Nanobody variants against a putative short-chain dehydrogenase/reductase (SDR) from Actinomycetes

Target sequence: MTLDGKSVVITGAATGIGRGITECVVKAGARVTLVGRREEPLRDLADRYGPAVAYVAQDVSAPGAAERIVATAADRFGGVDAVVNNAGLARFGRLDESDPALFDAMFAVNVRAPAELVRRALPHLRARRGSVVNISSVGAVLSMPGRSFYGATKAALNSLTRSLARELAPDVRVNAIMPGPVDTPMWNETGLDEAATERLRVDLRSSTPMGRFGEDTEIGRWVCMLLDPESSGWVTGALIPVDGGRTA

Starting nanobody, numbered sequentially rather than by an antibody scheme: QVQLVESGGGLVQAGDSLRLSCAASGRTTYDFLEAWFRQAPGKEREFVAAILIQSGSTYYADSVRGRFTISKDNAKNTVNLRMNSLKSEDTAIYYCAAYEFDGDFFDEAEELILYWGQGTQVTVSS

All structures and binding outcomes here are model predictions, and none comes from an experiment.

Variant 1. Y99->R + D104->H, both in the binder's CDR3. Y99 rests on target T190 and hydrogen bonds to its backbone, while D104 only grazes target A90. This variant is expected to be a much weaker binder than the starting design, which remains the running best. The model finds no reliable placement for it, so there are no new contacts to read. A charged arginine may be a poor substitute for a ring lying against T190, but the two replacements cannot be separated.

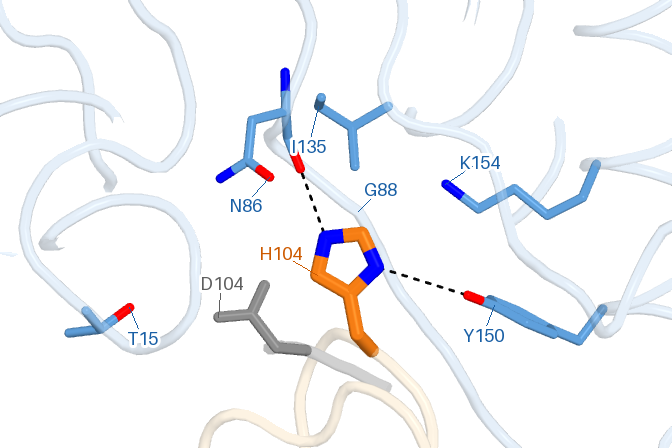
D104->H near target G88, Y150 and K154, with the old side chain in gray, the new one in orange and target residues in blue. Dashes in these pictures mark polar contacts in a single prediction; some don't hold up in repeat predictions, and the text doesn't count them.

Variant 2. T29->S + L33->I, both in CDR1. T29 brushes target F92 and G93, and L33 sits against target L192 and L200. The prediction is a weaker binder, and neither replacement is kept. The complex again has no dependable pose. Isoleucine is as hydrophobic as leucine but branches closer to the backbone, which could spoil the fit against the two target leucines, although T29->S may also contribute.

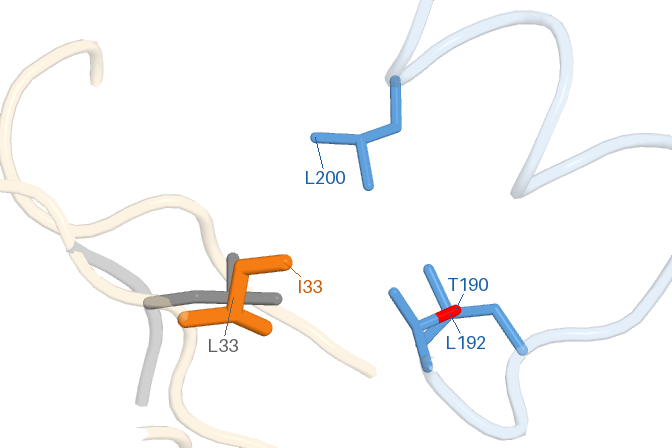
L33->I beside target T190, L192 and L200.

Variant 3. Y30->K + L114->R, in CDR1 and CDR3. Neither original residue has a consistent contact with the target. The pair is expected to make a weaker binder and is set aside. Binder R114 gains a hydrogen bond to the backbone of target T190, but binder K30 lands close to target R91, another positive charge. Binder F32 also loses target L204, and binder L112 loses T190. Repulsion and lost packing plausibly outweigh the new bond.

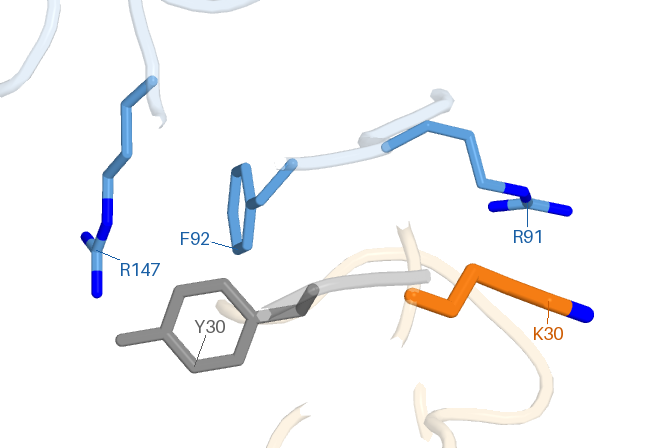
Y30->K with target R91, F92 and R147.

Variant 4. L33->N + L114->E. Binder L33 lies against target L192 and L200, whereas L114 in CDR3 makes no lasting contact. A much weaker binder is expected, so the starting design stays in place. No trustworthy pose emerges. A polar amide would be poorly matched to two leucines, and both variants that alter position 33 lose their pose, which suggests that leucine suits it. Each carries a second replacement, however.

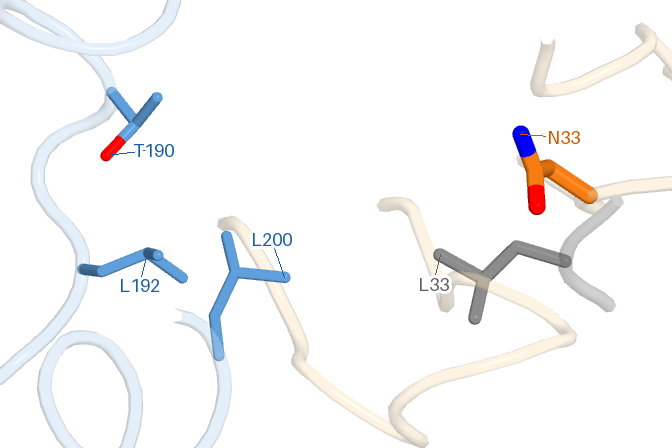
L33->N next to target T190, L192 and L200.

Variant 5. Y59->F + E108->D. In CDR2, Y59 lies along target R199 and L200 and hydrogen bonds to target D203. In CDR3, E108 lightly touches target G16 and I17. Predicted binding is about unchanged, and the variant is not adopted. The binder shifts on the target. Its F59 keeps the ring packing without the hydrogen bond, and its D108 forms a salt bridge with target R38. Binder Y30, Y60 and F105 gain backbone hydrogen bonds, while binder L33 leaves both target leucines. The gains and losses appear to cancel.

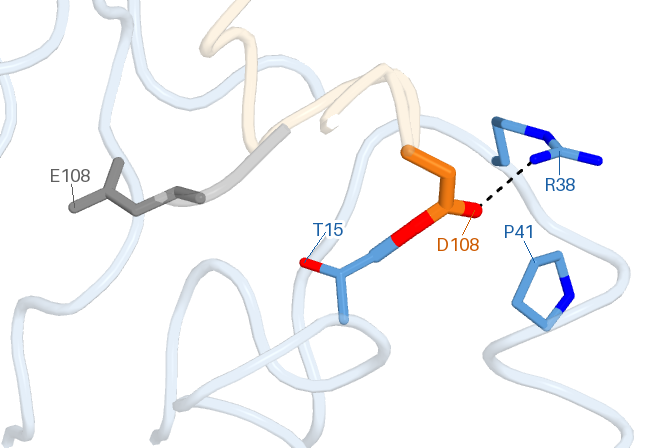
E108->D with target T15, R38 and P41, the old binder overlaid on the new pose.

Variant 6. F105->V + E110->Y, both in CDR3. F105 skims target F92 and R147, and E110 contacts target T15 and hydrogen bonds to the backbone of target G16. This one is expected to bind about as well as the running best, which is retained. In a shifted pose, binder V105 just reaches target G88, L89 and A90, and binder Y110 settles on target M186. Binder Y30 and F101 pick up contacts around target F92, but binder L112 lets go of target T190. It looks like an even exchange of contacts.

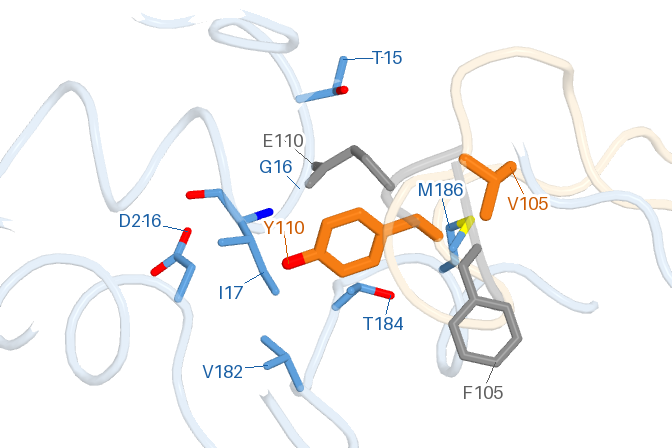
E110->Y + F105->V with target T15, G16, I17 and M186.

Variant 7. Y99->G + F101->S + E110->Q, all in CDR3. Y99 packs and hydrogen bonds at target T190. F101 rests on target M186 and hydrogen bonds through its backbone to target R91, and E110 engages target T15 and G16. The variant is expected to be a far weaker binder and is dropped. The model cannot place it with confidence. Removing two aromatic rings probably strips away too much packing, and glycine may loosen the loop, but no single replacement can be blamed.

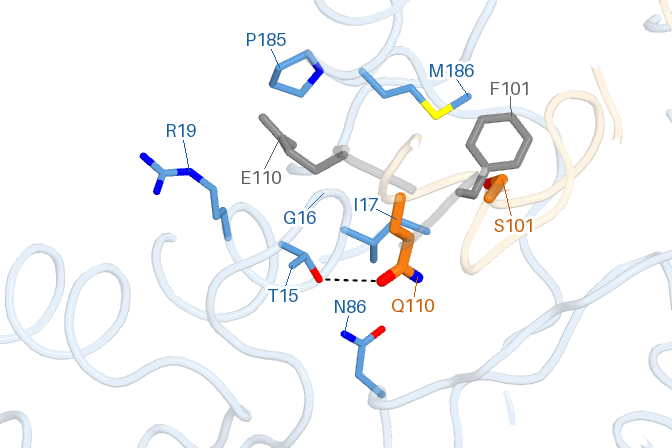
E110->Q + F101->S with target T15, G16, I17 and M186.

Variant 8. S57->N + G103->I. S57 in CDR2 hydrogen bonds to target D203, and G103 in CDR3 makes only glancing contact with target G88, A90 and R91. The result is expected to be a stronger binder, and it becomes the running best with both replacements. Binder N57 preserves the bond to D203. The pose shifts, and binder I103 sits among target P181, W187, L204 and F213. Binder D102 gains target F92 and a salt bridge to target R147, and binder D104 gains target V138. Binder F32 gives up W187, and binder F101 gives up target M186. Filling a hydrophobic pocket with isoleucine, where glycine offers no side chain, is the likeliest explanation, though it is not tested alone.

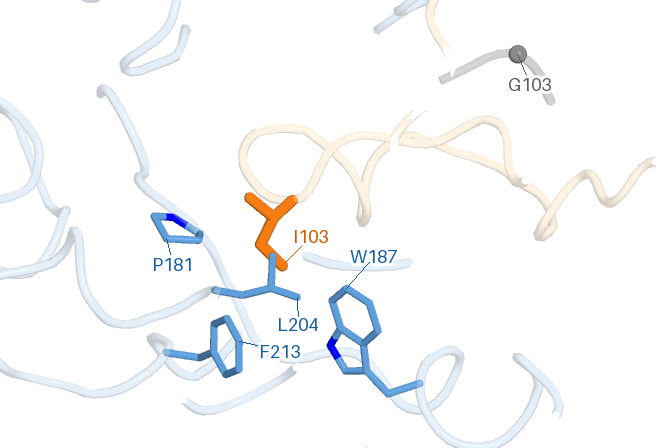
G103->I with target P181, W187, L204 and F213, the old binder overlaid on the new pose.

Variant 9. F106->M + A109->L + L114->Y, all in CDR3. In the running best, F106 lies on target T184 and M186, while A109 and L114 have no persistent target contact. Again a stronger binder is expected, and all three replacements carry forward. Binder M106 keeps both contacts and adds target W187, perhaps because a flexible chain follows this surface better than a rigid ring. Binder L109 grazes target A90 and M186, and binder Y114 still has no regular partner. Binder A50 also gains contact with target L192. Better nonpolar packing may account for the gain, but the credit cannot be divided.

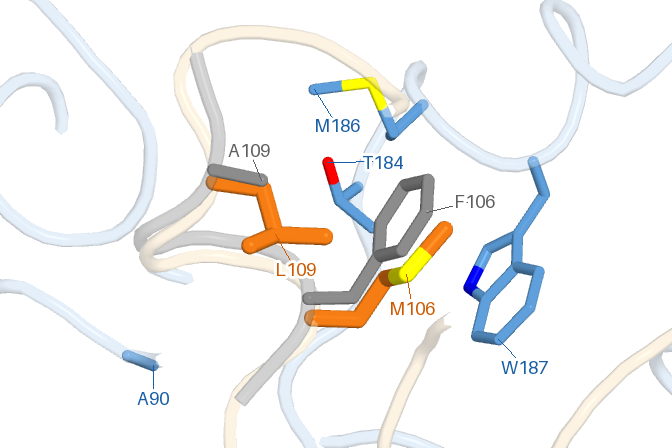
F106->M + A109->L with target A90, T184, M186 and W187.

Variant 10. E100->R + F105->V, both in CDR3. E100 now leans on target F92, and F105 contacts target A90, F92 and Y150. The model expects a stronger binder, making this pair part of the running best. Binder R100 only brushes F92, and the smaller V105 retains F92 and Y150. Binder D102 adds packing against target R147, while binder A50 loses target L192 and binder F101 loses target L204. These contacts do not explain the improvement. F105->V also appears in variant 6 with no net gain, so any benefit may depend on the pose or the accompanying replacement.

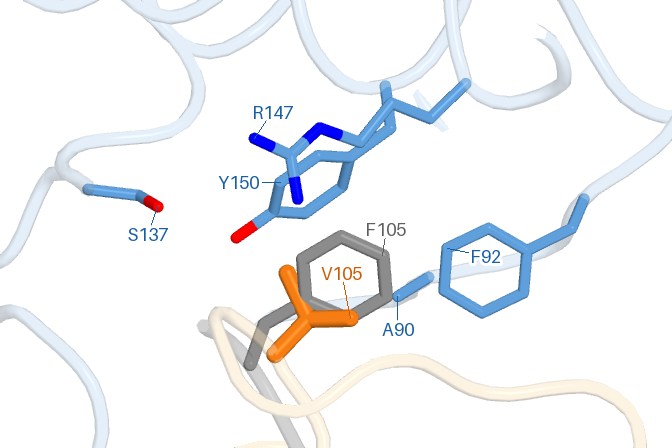
F105->V with target A90, F92, R147 and Y150.

Variant 11. Y59->L + D104->N. Binder Y59 covers target R199, L200 and D203 and hydrogen bonds to D203. Binder D104 now touches target V138 and forms salt bridges with target R147 and R246. Together the replacements are expected to give a much weaker binder, and both are discarded. Binder L59 holds R199 and L200 but loses D203, and binder N104 keeps only V138. Smaller contacts are traded elsewhere, including the loss of binder L52 against target L204. Asparagine is close to aspartate in shape but uncharged, so the missing salt bridges are a likely cause, possibly compounded by the change at 59.

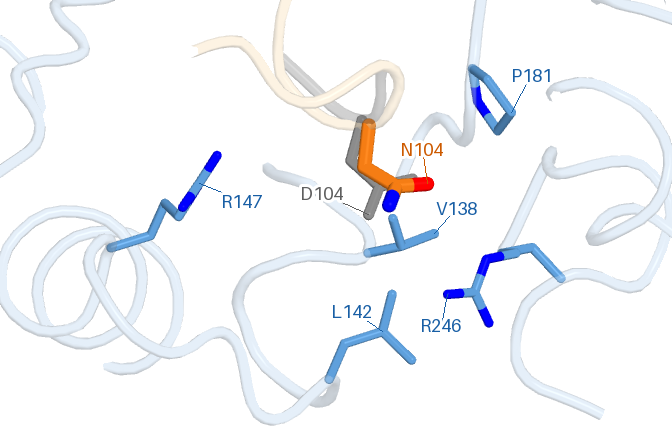
D104->N with target V138, R147 and R246.

Variant 12. Y99->L + D104->E + L109->Y, all in CDR3. Y99 packs and hydrogen bonds at target T190, D104 pairs with target R147 and R246, and L109 rests on target M186. Compared with the running best, this is expected to be a much weaker binder, so nothing carries forward. Binder L99 still touches T190, and binder E104 keeps both salt bridges while moving from target V138 to P181. Binder Y109 reaches target R37, D59, L89 and V109, hydrogen bonding to D59. The pose shifts, bringing binder R100 near the like charge of target R91. Binder L33 and L52 lose target L200, and binder M106 loses target W187. The larger side chains at 104 and 109 may push the binder off its hydrophobic contacts.

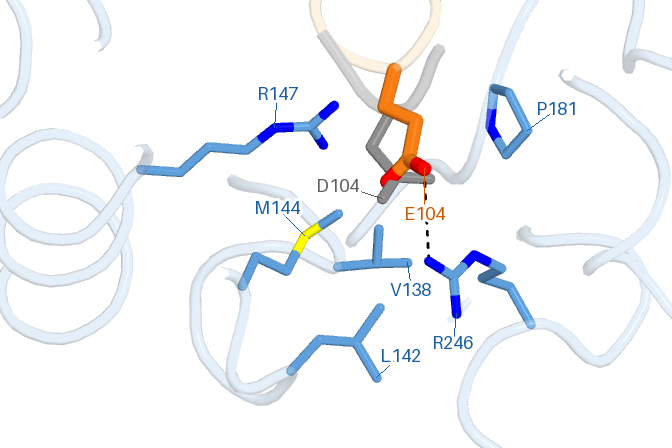
D104->E with target V138, R147, P181 and R246.

Variant 13. M106->P + L109->E, both in CDR3. M106 spans target T184, M186 and W187, and L109 also contacts M186. This combination is expected to be a weaker binder and is not kept. Binder P106 meets target I17 and P179 instead, and binder E109 forms a salt bridge with target R37. Binder I103 gains contact with target F213, but binder D107 loses target I17 and V182. The new charge pair apparently cannot make up for leaving M186 and W187, and proline may also distort the loop.

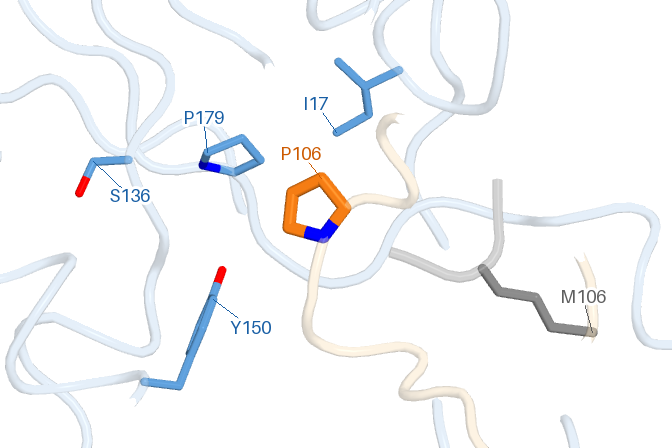
M106->P with target I17, Y150 and P179, the old binder overlaid on the new pose.

Variant 14. Y59->F + E108->S. Binder Y59 packs along target R199, L200 and D203 and hydrogen bonds to D203. Binder E108 now contacts target G88 and Y150, with a hydrogen bond to Y150 and a salt bridge to target K154. The expectation is a much weaker binder, leaving the running best as it is. Binder F59 keeps its packing but has no hydroxyl to bond with, and the short S108 scarcely reaches G88 or Y150. Binder N57 packs closer to D203. Variant 5 includes Y59->F with no net cost, which points toward the lost interactions at 108, although that variant has a different pose.

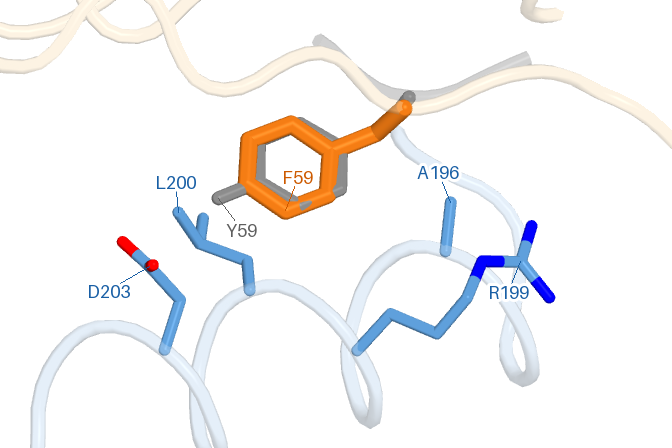
Y59->F with target R199, L200 and D203.

Variant 15. Y99->L + F101->I, both in CDR3. Y99 rests on target T190 and bonds to its backbone, while F101 now only skims target F92 and W187. This variant is expected to be a stronger binder, and both replacements enter the running best. Binder L99 keeps the packing on T190 without the hydrogen bond, and binder I101 fits against target W187 and L204. Binder I103 adds contacts with target F213 and R246, and binder N57 with target D203. The branched isoleucine probably suits this hydrophobic patch better than the flat ring. Leucine is evidently tolerated at 99, which suggests that the loss in variant 12 comes from its other replacements.

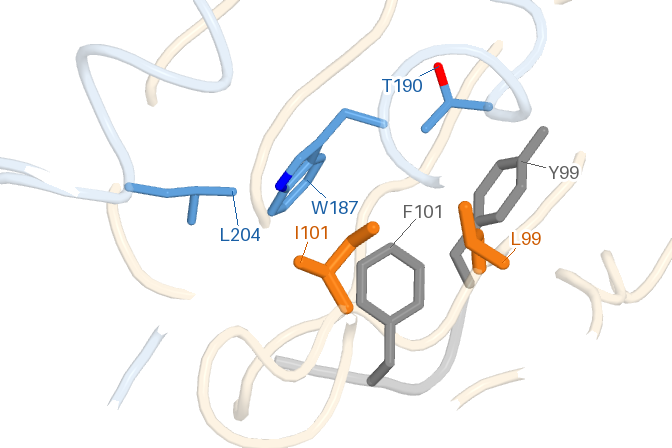
F101->I + Y99->L with target W187, T190 and L204, the old binder overlaid on the new pose.

Variant 15 is the best overall. It is expected to be a much stronger binder than the starting design, and its interface is modelled with confidence. It carries S57->N + Y99->L + E100->R + F101->I + G103->I + F105->V + F106->M + A109->L + L114->Y.

Final sequence: QVQLVESGGGLVQAGDSLRLSCAASGRTTYDFLEAWFRQAPGKEREFVAAILIQSGNTYYADSVRGRFTISKDNAKNTVNLRMNSLKSEDTAIYYCAALRIDIDVMDELEELIYYWGQGTQVTVSS

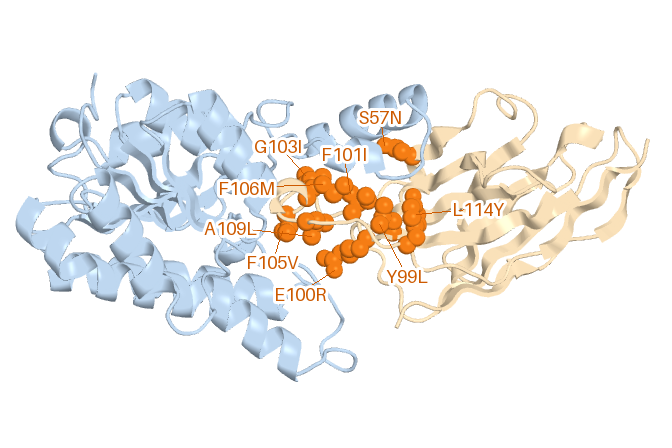
The whole final complex, with the target in pale blue, the binder in pale orange and the side chains that differ from the start as orange spheres.

For this target, the predictions favor a CDR3 that combines hydrophobic packing with well-placed acids, although every replacement is tested in combination. Binder I101 and I103 share target W187 and L204, with I103 extending to target P181 and F213. A flexible methionine at binder 106 covers target T184, M186 and W187, and valine at 105 is enough for target F92 and Y150. Between these residues, binder D102 pairs with target R147 and D104 with R147 and R246. Further along, binder E108 engages target Y150 and K154, and E110 pairs with target R37.

Outside CDR3, the predictions favor leucines at binder 33 and 52 against the target's L192, L200 and L204 patch, supported by framework F37 and F47 at target G191 to A196. Binder N57 and Y59 supply hydrogen bonds to target D203. Binder 99 suits a sizeable uncharged side chain against target T190, and the final Y114 hydrogen bonds to that residue's backbone.

The predictions argue against removing the negative charge at binder 104 or 108, placing a positive charge close to target R91, and putting a polar residue at binder 33 or proline at 106. They also disfavor adding a hydrogen bond or salt bridge at the expense of hydrophobic packing around target M186, W187, L200 and L204.